A glutamate on a loop just ahead of a helix lay amid the site studied here, on an OmpR/PhoB-type domain-containing protein from Hyphomicrobiales. The binder was an antibody Fv. All structures and outcomes below came from a structural model and remain unverified predictions.

Target sequence: MLSTQFLLLEGDKPVPLGSRALELLIALLERRGELVSKQDLMARVWPKVFVEPANLTVHMSALRRALRDGQDGRRFIVNIPGRGYRFVASVEASGSGN

Starting design: VH: EVQLVESGGGLVQPKGSLKLSCAASGFTFDDLSMNWVRQAPGKGLEWVARIISVFPNHVTYYADSVKDRFTISRDDSQSMLYLQMNNLKTEDTAMYYCVRGGFEYWGQGTSVTVSS VL: DIQMTQSPASLSASVGETVTITCRASGNIYNYLAWFQQKQGKSPQLLVYNTNKLADGVPSRFSGSGSGTQYSLKINSLQPEDFGSYYCQHYNYPPLTFGGGTKLEIK

Predicted starting complex, target first:
Amino acid sequence: MLSTQFLLLEGDKPVPLGSRALELLIALLERRGELVSKQDLMARVWPKVFVEPANLTVHMSALRRALRDGQDGRRFIVNIPGRGYRFVASVEASGSGN
Amino acid sequence: EVQLVESGGGLVQPKGSLKLSCAASGFTFDDLSMNWVRQAPGKGLEWVARIISVFPNHVTYYADSVKDRFTISRDDSQSMLYLQMNNLKTEDTAMYYCVRGGFEYWGQGTSVTVSS
Amino acid sequence: DIQMTQSPASLSASVGETVTITCRASGNIYNYLAWFQQKQGKSPQLLVYNTNKLADGVPSRFSGSGSGTQYSLKINSLQPEDFGSYYCQHYNYPPLTFGGGTKLEIK
Repeated sequence: MLSTQFLLLEGDKPVPLGSRALELLIALLERRGELVSKQDLMARVWPKVFVEPANLTVHMSALRRALRDGQDGRRFIVNIPGRGYRFVASVEASGSGN
Repeated sequence: EVQLVESGGGLVQPKGSLKLSCAASGFTFDDLSMNWVRQAPGKGLEWVARIISVFPNHVTYYADSVKDRFTISRDDSQSMLYLQMNNLKTEDTAMYYCVRGGFEYWGQGTSVTVSS
Repeated sequence: DIQMTQSPASLSASVGETVTITCRASGNIYNYLAWFQQKQGKSPQLLVYNTNKLADGVPSRFSGSGSGTQYSLKINSLQPEDFGSYYCQHYNYPPLTFGGGTKLEIK
């Protein structure tokens, strides 16, 4: 089962990113501006299996690298030690509902 | 059904080498970290190593007791986990378990005996 | 590195009794703690993860609790099949150390 409809693009070009790092981005965007605990992120991205916090950390690092987080004053994801992560960049949505 | 089947154990002399294998089936292998855990005869459990598949490379961790002597690796296309053990010592004698990331599934183990 | 101190090392109890096994971590492990049961000659089996969540198929007479550095496994109404060894493990960050184990013997 792998009918995935999401890609991370920079302009019109795909950004190389693993599927679990992409799922982390989606999970953070679902709760943008909120503090999301490591346990909640792991349950969201690996819903039927238990994974260790290090598994989350390495995929989060891959995500932040793909976003170039912290480069040129850009900040997308804040790590709050002992608490979790927060997506902090501005996001524009197309469509209704904002 | 999740299955983890270890192989490659045996009797080896000190300073020798041995490579353990674990064949995995029943799940999407590259989604999960994999571990080796060992248990010396009559003793408790000791975590040995972990490997996580992360694009574009893997990330590995080792217990201090085996660092620089053991190498964990994986072949995600064949769903195989490996442990290359070099410069073996008698204290490496143990049952070696292949363990899926959340520690929820364990193989039956393969026995390694390091003896003169 | 986080070290896990598990107590008691051995325990005798009768069927129907309630027992508690404890683990102390040398530093905060943020509830990333699991409990395992191992019967002689068999591989360990996961009982509890994330401190208080039961693994699939584990009877509800098992429960976990704790936070910070102190954690417990409670077994209510012991059954004959509960005989064996029990281990705690943290998985906050490698090394993923285990407690020394508790051998549970049924009188």

Numbering runs sequentially along each chain. Binder residues are marked VH or VL, and unmarked residues belong to the target.

In the starting design, VH Ser33 hydrogen-bonded to that glutamate, Glu52, and VH Arg50 formed a salt bridge with it. VH Asp31 paired with Arg20. CDR-H2 covered the helix around Val58 and the Pro16–Gly18 loop, while VL side chains met Phe50 and Pro53.

The first mutant, VH G102A and E104L with VL Y32R, was predicted to destabilize the complex. VH Gly102 and Glu104 in CDR-H3 had only grazed the Phe50 loop, while VL Tyr32 had rested on Pro53. Arginine may have suited that nonpolar ring poorly, but the mutant had no reliable pose to show this.

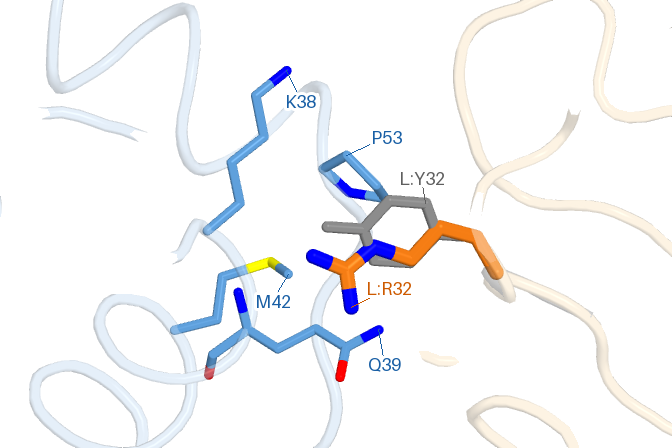
VL Y32R laid onto the earlier pose near Met42 and Pro53, with the old side chain gray, the new one orange and target residues blue. Dashes in these pictures mark polar contacts in a single prediction; the text goes by what most predictions agree on, which may be fewer bonds.

VH V54D with VL Y49H was also predicted to be destabilizing. VH Val54 had lain against Val58 and His59, and the framework residue VL Tyr49 against Phe50. The new placement was uncertain, though both edits plausibly brought too much polarity to hydrophobic contacts.

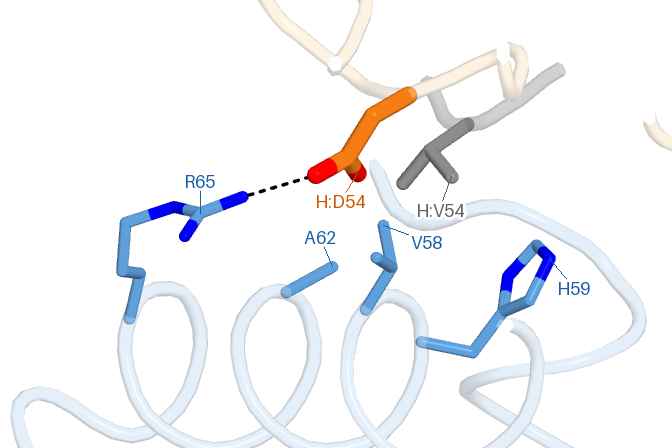
VH V54D beside Val58, His59 and Ala62.

Combining VH G101R and VL N92T lowered the predicted stability. The original residues had brushed Glu52 and Pro53, respectively. Arginine might have been expected to pair with the glutamate, but no dependable binding mode emerged.

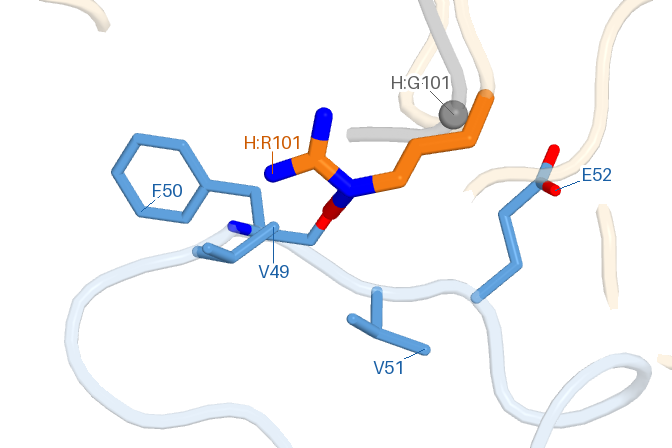
VH G101R beside Phe50, Val51 and Glu52.

VH R50N with E104Q was predicted to stabilize the complex greatly, and became the best design so far. Neither new side chain held a steady target contact, so the salt bridge from VH Arg50 disappeared, but the backbone of VH Gly102 gained a hydrogen bond to Glu52. Removing two charges may have let CDR-H3 settle against the glutamate, although neither edit was tested alone.

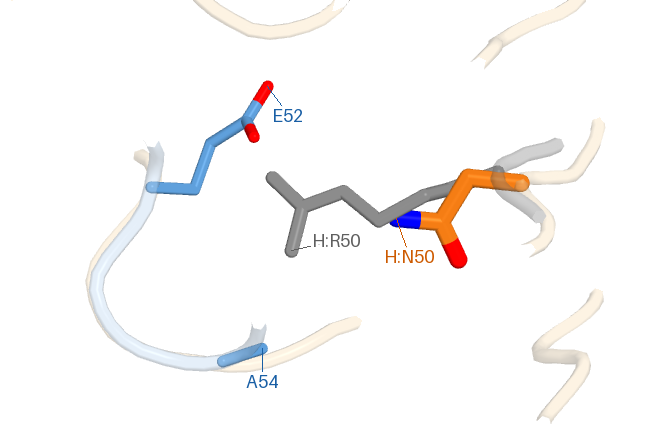
VH R50N near Glu52 and Ala54.

A large predicted destabilization followed VH G102Y with VL Y32N and N50L. The edits replaced the glycine bonded to Glu52 and the VL residues touching Pro53 and Phe50. The model could not place this mutant with confidence; crowding by a tyrosine where the backbone had approached Glu52 was one possible cause.

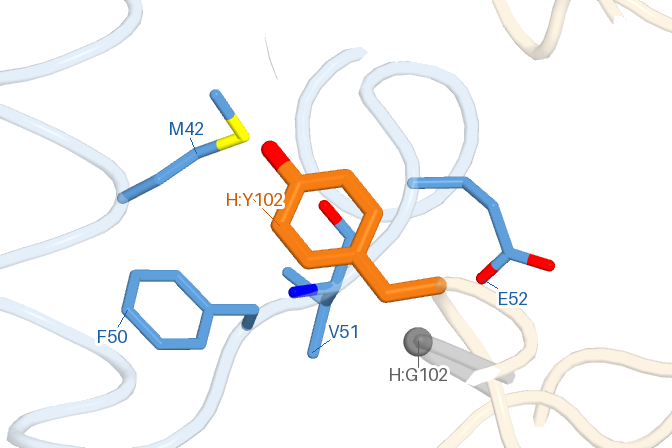
VH G102Y near Phe50, Val51 and Glu52.

The VH mutant N35W, F55I and H58S was predicted to stabilize the complex, and all three edits were carried forward. VH Asn35 in CDR-H1 had scarcely reached Glu52, whereas tryptophan, a broad ring with an NH donor, both lay against it and hydrogen-bonded to it. VH Ile55 kept Pro16 and Leu17 but not Gly18, and VH position 58 stayed clear of the target.

Elsewhere, VH Phe103 gained Phe50, while VH Leu32 loosened from Val49 and VH Ser53 lost a backbone hydrogen bond to His59. The tryptophan offered the likeliest explanation, but its share was not isolated.

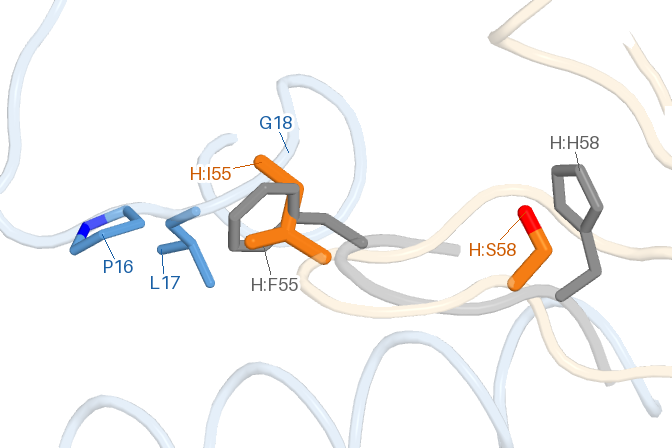
VH F55I and H58S, with Pro16, Leu17 and Gly18.

VH L32F with N57G left the predicted stability essentially unchanged and was not kept. Phenylalanine reached Val49 and Val51, which leucine had only skimmed. VH position 57 made no lasting contact either way, but nearby VH Val54 lost Val58 and His59, perhaps cancelling the gain.

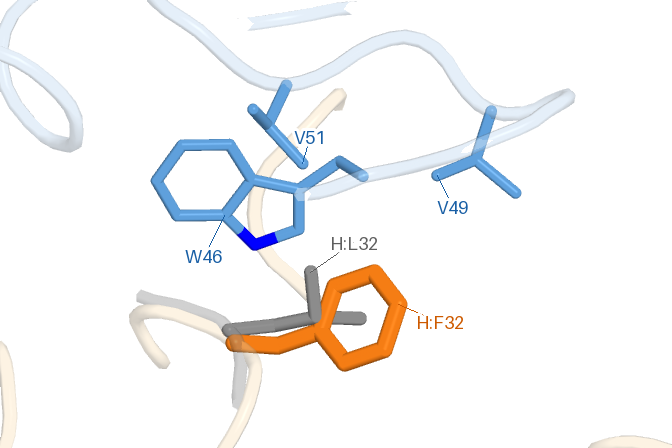
VH L32F beside Trp46, Val49 and Val51.

The edits VH D31E, S33T and I52V were together predicted to destabilize the complex. VH Glu31 kept the Arg20 salt bridge and the backbone bond to Trp46, but lost the hydrogen bond to Ser19. VH Thr33 bonded to Asn55 instead of Glu52, VH Val52 traded Ala54 for His59, and VH Phe103 left Phe50 and Glu52. Even conservative edits seemed able to loosen the hold on the glutamate.

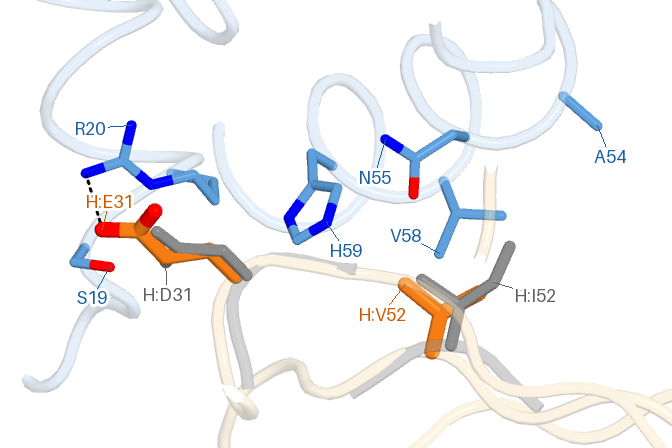
VH D31E and I52V, with Ser19, Arg20, Ala54 and Val58.

For VH L32S with VL Y91M, the predicted destabilization was large. Serine lost leucine's light touch on the target, and methionine kept Phe50 and Glu52 but gave up Pro53. VH Asp31 lost its bonds to Arg20 and Trp46, and VH Trp35 its hydrogen bond to Glu52. New contacts with Ala54, Met42 and Phe50 suggested a shifted Fv, and apparently did not compensate.

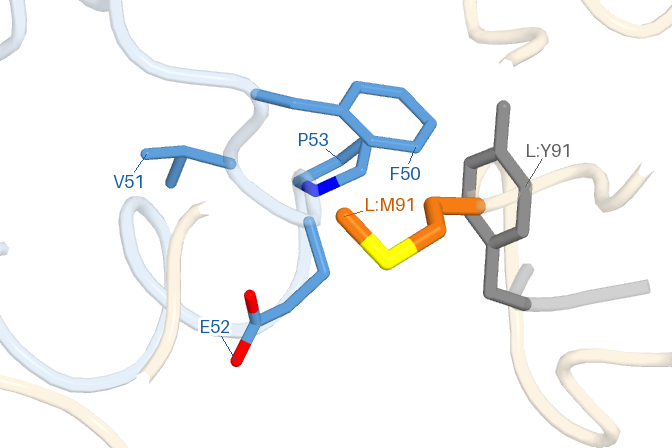
VL Y91M beside Phe50, Glu52 and Pro53.

VH L32F, this time with VL Y32N, was predicted to stabilize the complex and became the best design so far. The phenylalanine again covered Val49 and Val51, a good match for an aromatic ring, now without the loss at VH Val54. VL Asn32 only grazed Pro53, so the tyrosine there appeared dispensable. Both edits had appeared in mutants that brought no gain, so their partners evidently mattered.

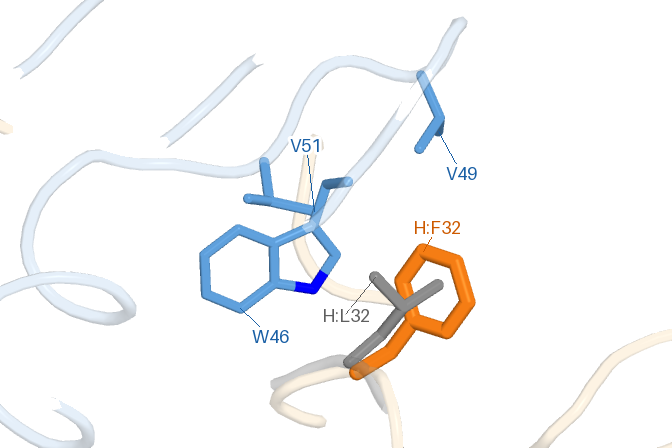
VH L32F with Trp46, Val49 and Val51.

VH D31Q with G101R was predicted to destabilize the complex severely, and left no trustworthy pose. Neutral glutamine could not reproduce the salt bridge between VH Asp31 and Arg20. As before, arginine may also have been too bulky for the place of VH Gly101 beside the Phe50–Glu52 stretch.

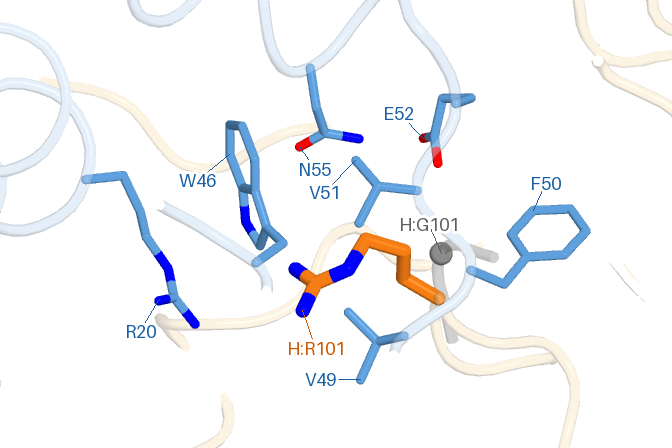
VH G101R near Phe50, Val51 and Glu52.

Predicted stability fell sharply with VH S33R and VL Y91E. VH Ser33 had hydrogen-bonded to Glu52, and VL Tyr91 in CDR-L3 had spanned Phe50, Glu52 and Pro53. With the pose unresolved, crowding by the arginine and repulsion between the glutamates were only conjectures.

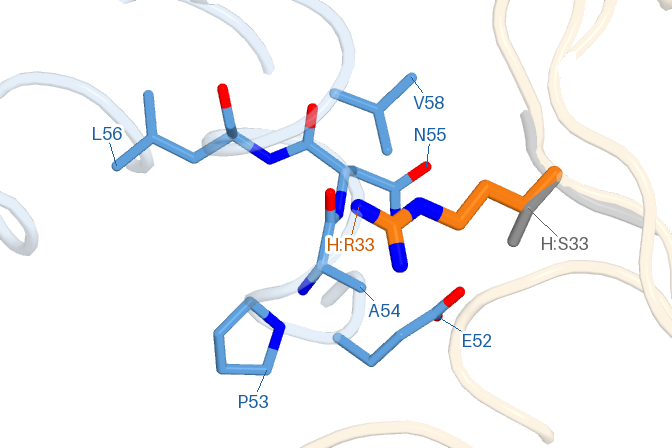
VH S33R laid onto the earlier pose near Glu52, Ala54 and Asn55.

The mutant carrying VH I52N and VL N50Y was strongly destabilizing in the model, which found no convincing arrangement. Polar asparagine probably replaced VH Ile52 poorly against Ala54, Val58 and His59. Tyrosine may have been too large where VL Asn50 had met Phe50.

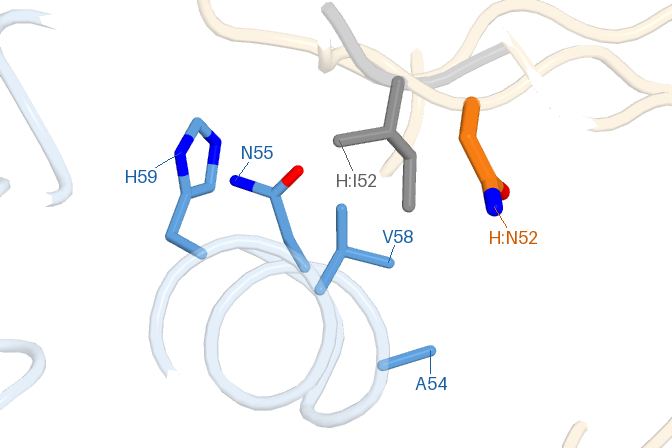
VH I52N beside Ala54, Val58 and His59.

VH S33I with VL Y49S likewise produced a large predicted destabilization. Isoleucine had no hydroxyl to offer Glu52, and serine lacked the ring that had met Phe50. Either loss could have mattered, as the pose was again undefined.

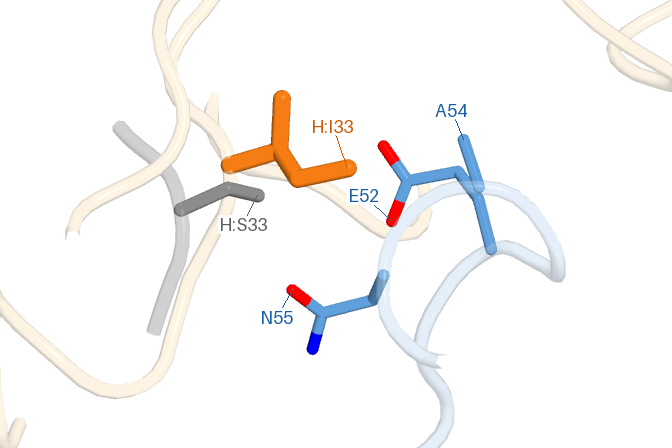
VH S33I near Glu52, Ala54 and Asn55.

Pairing VH S33R with I55L was predicted to leave the complex much less stable. No firm placement resulted. Leucine was a mild change against the Pro16–Gly18 loop, so suspicion fell mainly on the arginine, which again displaced the small hydrogen-bond partner of Glu52.

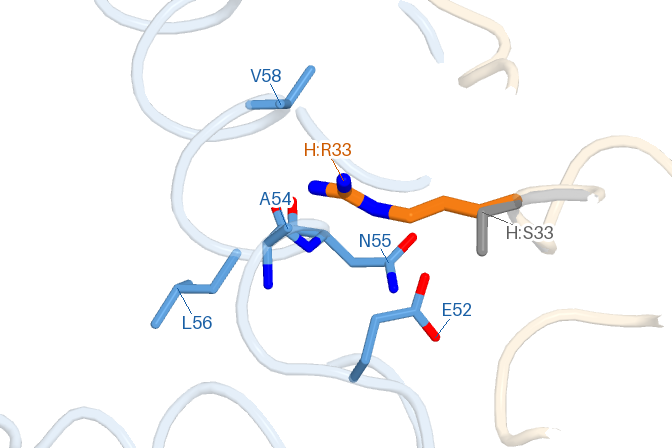
VH S33R laid onto the earlier pose near Glu52, Asn55 and Val58.

VH D31S and G102E with VL Y93M were predicted to destabilize the complex heavily. The first edit removed the charge facing Arg20, and the second put an acid where the backbone had bonded to Glu52. VL Tyr93 had made no stable contact, so the VH edits were likelier causes, though no credible pose confirmed this.

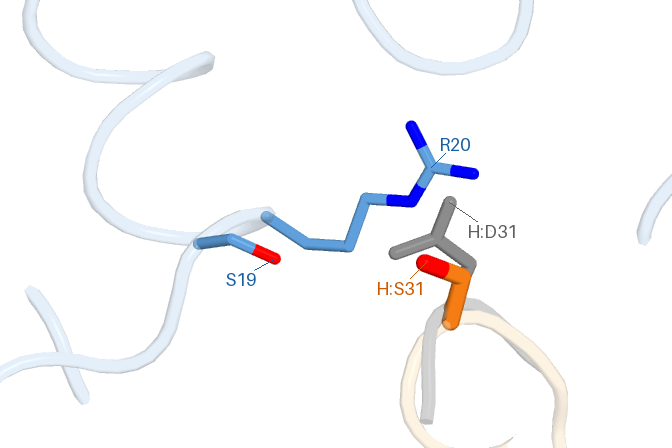
VH D31S beside Ser19 and Arg20.

With VH S33E and F103I and VL N32R, the complex was predicted to be far less stable, and its geometry was uncertain. VH Ser33 and Phe103 had both contacted Glu52, so the edits probably set a like charge beside it while removing an aromatic cover. VL Asn32 had been only marginally in contact with Pro53.

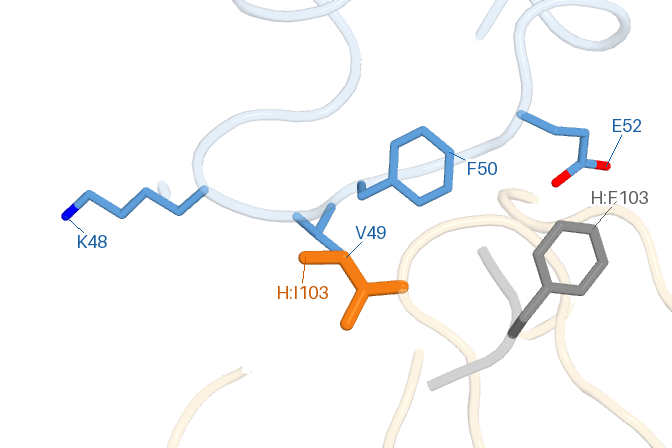
VH F103I laid onto the earlier pose near Phe50 and Glu52.

The best design overall arose from VH L32F with VL Y32N, and also carried VH N35W, R50N, F55I, H58S and E104Q. Its interface was modelled with confidence, and the complex was predicted to be far more stable than the starting one.

Final design: VH: EVQLVESGGGLVQPKGSLKLSCAASGFTFDDFSMWWVRQAPGKGLEWVANIISVIPNSVTYYADSVKDRFTISRDDSQSMLYLQMNNLKTEDTAMYYCVRGGFQYWGQGTSVTVSS VL: DIQMTQSPASLSASVGETVTITCRASGNIYNNLAWFQQKQGKSPQLLVYNTNKLADGVPSRFSGSGSGTQYSLKINSLQPEDFGSYYCQHYNYPPLTFGGGTKLEIK

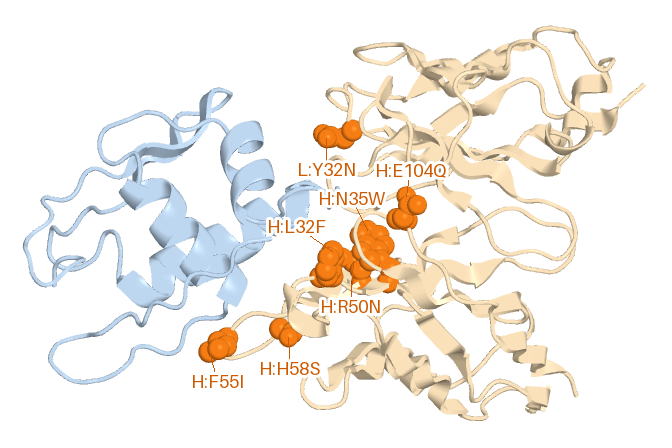
The final complex, with the target pale blue, the binder pale orange and side chains that differ from the start as orange spheres.

Overall, the predictions favored surrounding Glu52 with neutral hydrogen-bond donors and rings: VH Ser33, Trp35 and Phe103, the VH Gly102 backbone, and VL Tyr91. A salt bridge to Glu52 was not required, whereas Arg20 seemed best served by the short acid VH Asp31, which also reached Ser19 and Trp46. The favored design placed aromatic VH Phe32 on Val49 and Val51, and VL Tyr49, Asn50 and Tyr91 around Phe50. Branched hydrophobic residues covered the rest, with VH Ile52, Val54 and Val59 on the Val58 helix and VH Ile55 on the Pro16–Gly18 loop.

The predictions disfavored mutants that enlarged VH Ser33, Gly101 or Gly102, added charge beside Glu52, neutralized VH Asp31, made VH Ile52 or Val54 polar, or replaced VL Tyr49 or Tyr91. Because every mutant combined edits, each of these preferences remained an inference.